The target is a DUF1652 domain-containing protein from an unclassified Pseudomonas.

Target sequence, possibly a single domain: MFLSALELRNIIESSFLPKRCQCTLSPDLSMTVKVFADGETDQIDLLKTGIDAQQLNGCREINELIATLRSDLQNHYTEPGNTQGMRKAL

Starting nanobody, numbered sequentially along the chain: QVQLQESGGGLVQPGGSLRLSCAASGFDFSRNNMRWYRQAPGEEREFVAFISANGDITNYADSVKGRFTISRDNGKNTLYLQMNSLKPEDTAVYFCVASLSIFTSSWGQGTQVTVSS

The predicted pose of the binder on its target:
């Protein structure tokens, strides 16, 4: 990986401040990003799973990821199309 | 058209071995990270193994480490899973998965593996 897991997590999570954001790397080497609703709630505004962290090979790829996540956040998008007919995970 | 075709599943005794294959077509296999997942009846899909496009990086679920080996032959556009020391807990449908982009993956149809006495 281009960056350590900690460095990548810090970059992504800080990109959504002041919103609370949780970025985790799974044993399958995929990444999950959760952006939570404002306030004292566990409601999720964005859930993006299945992100192939092993393709984040430079600053360009990371910036494109962040831009895509920000765009998806405005639409409360939870899952990109892994299959036809994907449903919102909320 | 991206296609992933798993084969090599079947019925096997505990302690036995199977080798799964996944034939890939419709994309440049050598440029894509590959994974195996499995799904037992009534369970969620579970990660099994990962291999990077050039094969430099592999990773395994803790439940299969030391027993399963993921490999690939980029000349034959084929992904493999060697499964040794099989247990009844390994009974599942096994899926080949290709990472087409950071956000998009393609899944095969699956092949059934059944481990029972």

All structures and effects on binding here are a model's predictions, presumably reasonable but not measured.

## Mutant 1: R35S, S99K, T104H

With R35S in CDR1 and S99K and T104H in CDR3, the nanobody ranks lower than the starting design and has no reliable predicted placement. In the start, Arg35 forms a salt bridge with target Asp52 and hydrogen bonds to the backbone of target Asp28 and Leu29. Ser99 also hydrogen-bonds to Asp52, while Thr104 has no stable contact. Replacing two partners of one carboxylate is a plausible cause.

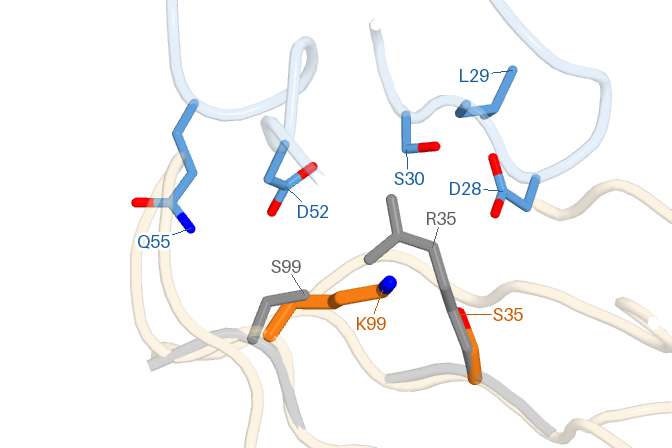
R35S and S99K overlaid on the starting pose near target Asp28, Leu29 and Asp52, with old side chains gray, new ones orange and target residues blue. These views use one predicted model apiece and draw its polar contacts as dashes; the discussion ignores those that don't recur across predictions.

## Mutant 2: S105R

S105R, in CDR3, ranks higher. Ser105 has no lasting contact, whereas arginine lies against target Gly50 and hydrogen-bonds to its backbone and to target Ser30. The long side chain apparently reaches polar groups that serine cannot, outweighing Arg35's lost side-on contact with target Asp28. This mutant becomes the current lead.

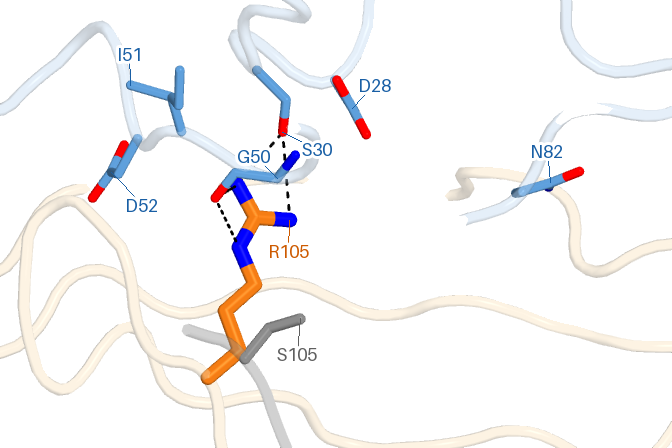
S105R with target Ser30 and Gly50.

## Mutant 3: S101M

The predicted effect of S101M in CDR3 is strongly negative, and the model cannot place the binder with confidence. Ser101 hydrogen-bonds to target Gln55 through its backbone, which methionine also has, so the contacts do not explain the result.

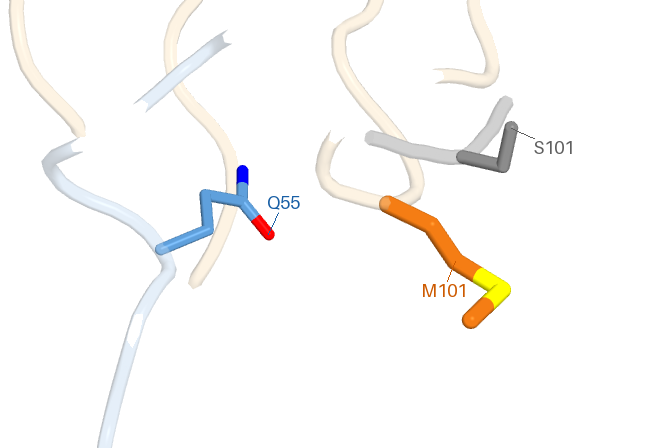
S101M beside target Gln55.

## Mutant 4: N33I, S99D, I102V

Combining N33I in CDR1 with S99D and I102V ranks much worse, leaving the binding mode uncertain. All three original residues hydrogen-bond to target Asp52, Ile102 doing so backbone to backbone. Isoleucine at 33 has no side-chain donor, and aspartate at 99 would bring like charges together; either could hurt.

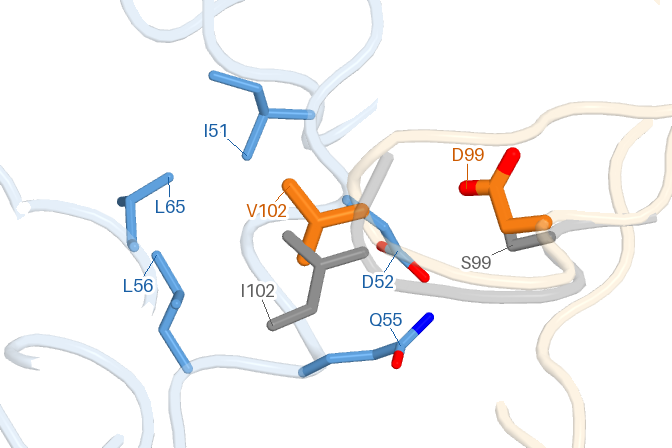
I102V and S99D overlaid on the lead's pose near target Asp52 and Gln55.

## Mutant 5: S101E, F103Y, R105M

These CDR3 mutations, S101E, F103Y and R105M, together rank lower. Glu101 only grazes target Gln55. Phe103 rests against target Lys48, Ile51, Leu65 and Thr68; tyrosine keeps the Leu65 contact and adds a backbone hydrogen bond with Lys48. Met105 touches target Gly50 and Asp52 but cannot make arginine's hydrogen bonds. Binder Ile102 gains contact with target Leu56 and Glu61 but loses its bond to Gln55. The lost polar contacts may outweigh the gains.

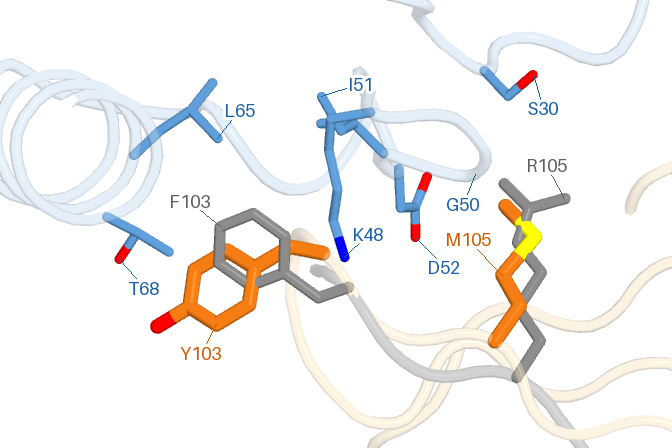
F103Y and R105M with target Ser30, Lys48, Gly50 and Leu65.

## Mutant 6: F50W, S99P, R105K

F50W in CDR2, with S99P and R105K, has a large negative predicted effect and yields no trustworthy complex. Phe50 sits against target Leu29 and Gln54, where tryptophan may be too large. Proline removes the hydroxyl facing target Asp52, and lysine keeps arginine's charge with fewer hydrogen-bonding options. Their contributions cannot be separated.

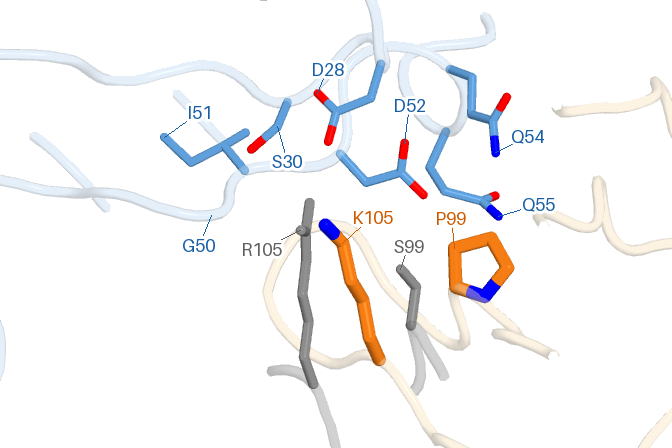
R105K and S99P near target Ser30, Gly50 and Asp52.

## Mutant 7: S99F

On its own, S99F ranks far lower, with no dependable docking. A bulky nonpolar ring replaces the hydroxyl that bonds to target Asp52, suggesting that this site needs a small donor.

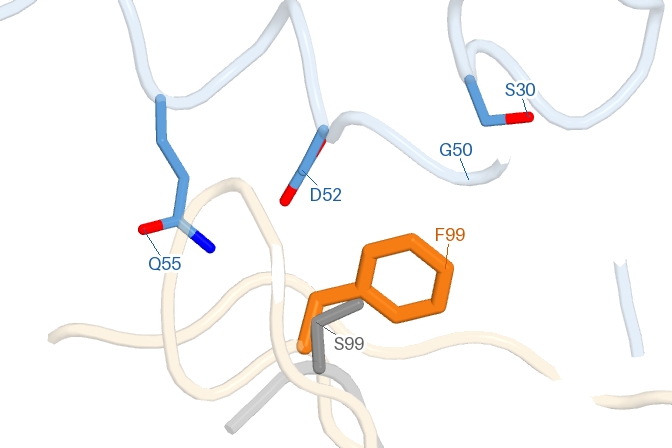
S99F near target Gly50 and Asp52.

## Mutant 8: F50M, S101H, F103L

The mutant carrying F50M, S101H and F103L ranks much worse, and its position on the target is unresolved. It gives up two aromatic rings, one against target Leu29 and one against target Leu65 and Thr68. Aliphatic replacements may cover these surfaces less well, although His101 could also be responsible.

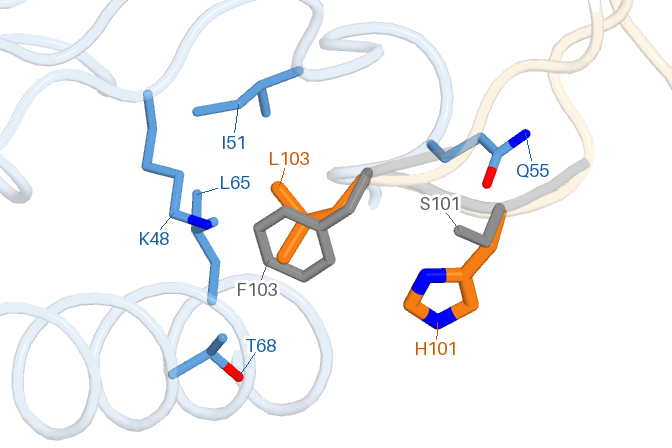
F103L and S101H near target Gln55, Leu65 and Thr68.

## Mutant 9: R35I, S99N, S101Y

For R35I, S99N and S101Y, the predicted effect is strongly negative, without a credible placement. Isoleucine can supply neither Arg35's salt bridge to target Asp52 nor its bonds to the target backbone. Asparagine can still donate a hydrogen bond, but it and tyrosine both enlarge serine positions.

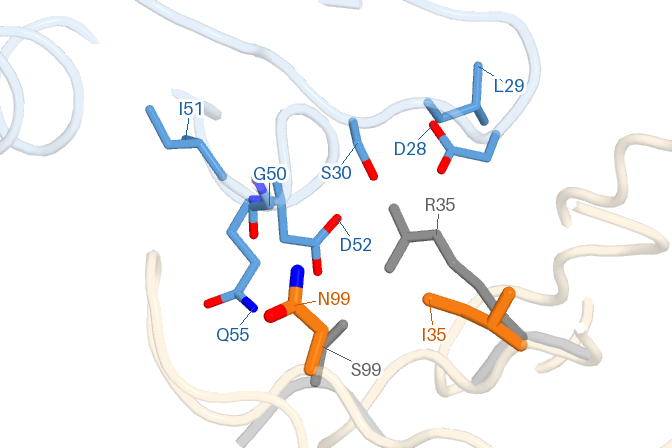
S99N and R35I overlaid on the lead's pose near target Asp28, Leu29 and Asp52.

## Mutant 10: N32S, N59E, F103Y

N32S in CDR1, N59E in CDR2 and F103Y together rank far higher. Position 32 has no persistent contact before or after. Glu59 trades asparagine's hydrogen bond to the backbone of target Pro27 for contact with target Leu29.

Tyr103 leaves target Ile51 but keeps Lys48, Leu65 and Thr68, extends along the helix to Leu69 and Asp72, and hydrogen-bonds to Asp72. Its backbone also bonds with Lys48. Binder Asn33 settles against target Asp52 and gains a bond to Gln54. Ile102 gains target Leu56, though it and Ser101 lose their backbone bonds to Gln55.

A ring with a polar tip suits a hydrophobic patch ending in a carboxylate. Yet the same tyrosine misses Asp72 in mutant 5, so context seems to matter, and no single mutation can take the credit. All three carry forward in the new current lead.

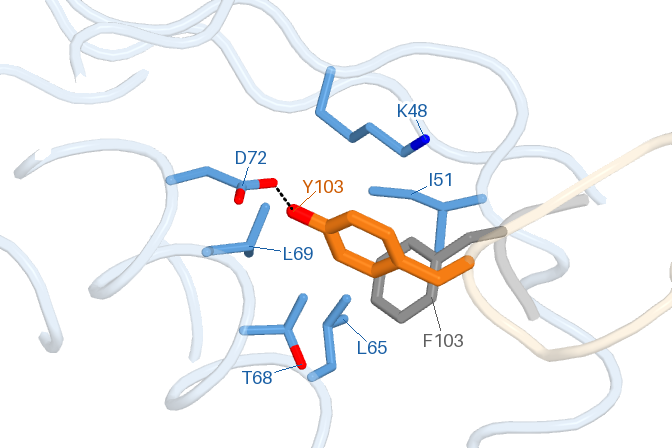
F103Y with target Lys48, Leu65, Thr68, Leu69 and Asp72.

## Mutant 11: N33R, F50H, S52R

Adding N33R, with F50H and S52R in CDR2, ranks much lower and leaves the orientation in doubt. Arginine may be too long to reproduce Asn33's bonds to target Asp52 and Gln54, and histidine offers target Leu29 a more polar ring. Binder Ser52 has no regular contact to lose.

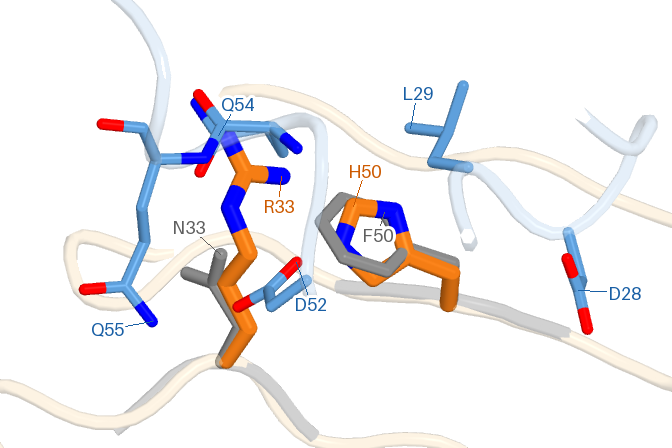
N33R and F50H overlaid on the lead's pose near target Leu29, Asp52 and Gln54.

## Mutant 12: S101M

In this background, S101M ranks far worse. Serine only brushes target Asp52 and Gln55, and methionine only Gln55. The losses lie elsewhere: binder Asn33, Glu59 and Tyr103 let go of target Gln54, Leu29 and Leu65, respectively. A larger residue here may shift the loop and the binder's seating.

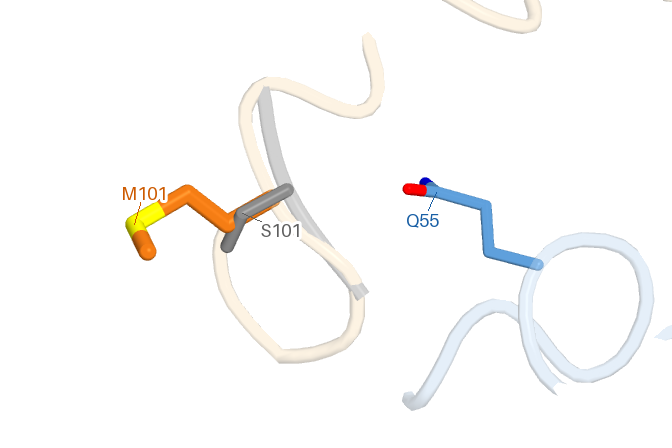
S101M next to target Gln55.

## Mutant 13: Y103R

Y103R has a strongly negative predicted effect. Arginine still lies along target Leu65 and Thr68 but loses Lys48, Leu69 and Asp72, forming no salt bridge with that aspartate. Binder Ile102 moves from target Gln55 and Glu61 toward Ile51 and Leu65, and Asn33 loses target Gln54, while Arg31 gains a backbone bond to Gln55. Tyrosine's shape appears to matter more than an opposite charge.

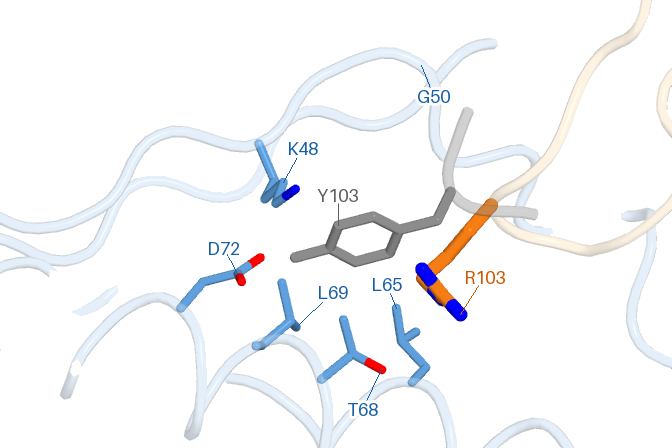
Y103R with target Lys48, Leu65, Thr68 and Asp72.

## Mutant 14: E59F, I102L, R105L

Together, E59F, I102L and R105L rank far lower, with no convincing bound arrangement. Leu105 cannot make side-chain hydrogen bonds to target Ser30 and Gly50. Leu102 reshapes the side chain touching target Gln55, Leu56 and Glu61, and Phe59 adds bulk beside target Leu29. Any of these could contribute.

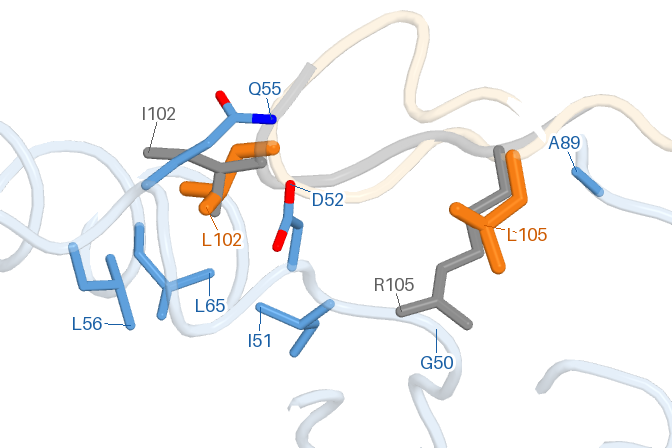
I102L and R105L near target Gly50, Gln55 and Leu56.

## Mutant 15: S99Y

S99Y ranks much worse. Tyrosine still touches target Asp52 but hydrogen-bonds to the backbone of target Gly50 instead. Arg105 loses its bonds to Gly50 and Ser30, and Asn33 its bond to Gln54, although Ser101 regains Gln55. The ring seems to displace Arg105, so a hydroxyl alone does not replace serine.

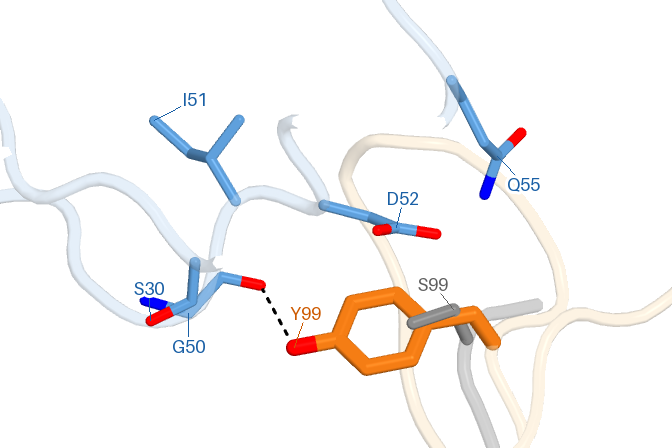
S99Y with target Ser30, Gly50 and Asp52.

## Mutant 16: S99D, T104I, R105E

The predicted effect of S99D, T104I and R105E is large and negative, and no placement is reliable. Two hydrogen-bond donors become carboxylates, which would face target Asp52 and the Gly50 backbone unfavorably. Thr104 has no consistent contact, so its role is unclear.

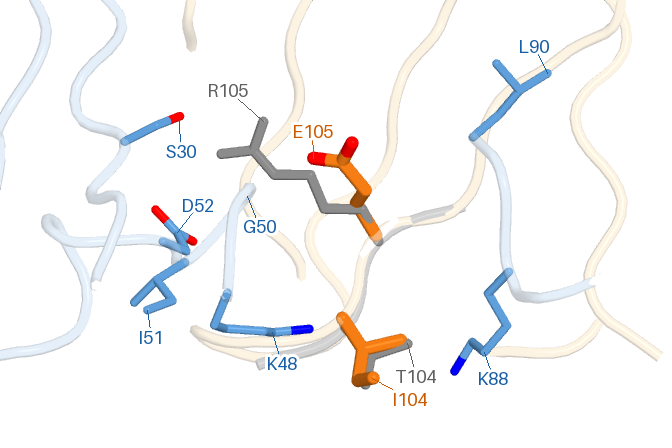
R105E and T104I overlaid on the lead's pose near target Ser30, Lys48 and Gly50.

## Mutant 17: S101R, Y103W, T104K

With S101R, Y103W and T104K, the design ranks far lower. Arg101 merely skims target Gln55, and Lys104, like threonine, makes no lasting contact. Trp103 covers target Lys48, Glu64, Leu65 and Thr68 but loses Leu69, Asp72 and both of tyrosine's hydrogen bonds. Binder Asn33 and Glu59 also lose target Gln54 and Leu29, as they do with S101M, so position 101 may share responsibility.

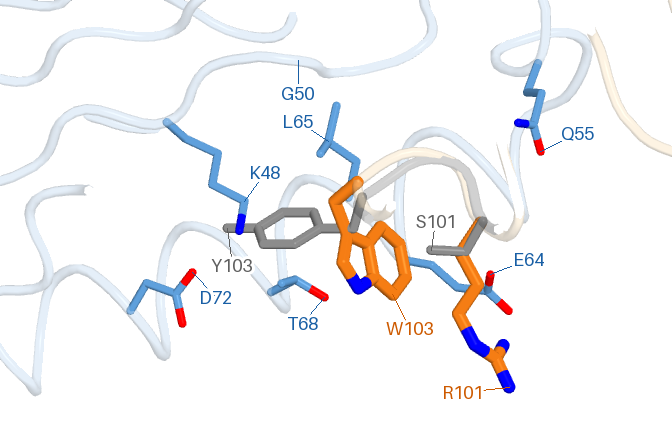
Y103W and S101R with target Gln55, Glu64, Leu65, Thr68 and Asp72.

## What the predictions favor

The best design is mutant 10, carrying N32S, N59E, F103Y and S105R. It ranks far higher than the start, with a moderately confident predicted interface.

Final sequence: QVQLQESGGGLVQPGGSLRLSCAASGFDFSRSNMRWYRQAPGEEREFVAFISANGDITEYADSVKGRFTISRDNGKNTLYLQMNSLKPEDTAVYFCVASLSIYTRSWGQGTQVTVSS

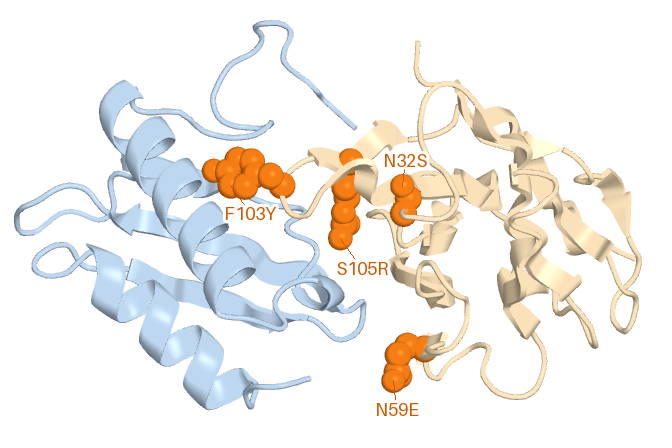
The final complex, with the target pale blue, the binder pale orange and side chains that differ from the start as orange spheres.

The predictions favor surrounding target Asp52 with polar partners: binder Asn33, a positive Arg35, a small Ser99 and the backbone of Ile102. Binder Tyr37, Phe47 and Phe50 lay aromatic rings over the target's Pro27 to Leu29 stretch, though none is tested alone. In CDR3, Ile102 provides nonpolar contact with target Leu56, Tyr103 spans the helix from Leu65 to Asp72, and Arg105 supplies a long donor for target Ser30 and Gly50.

Single mutations argue against aromatic bulk at binder position 99, methionine at 101 and arginine at 103. Combined mutants suggest, less firmly, avoiding other large residues at 101, acids at 99 or 105, and removal of Arg35 or Arg105.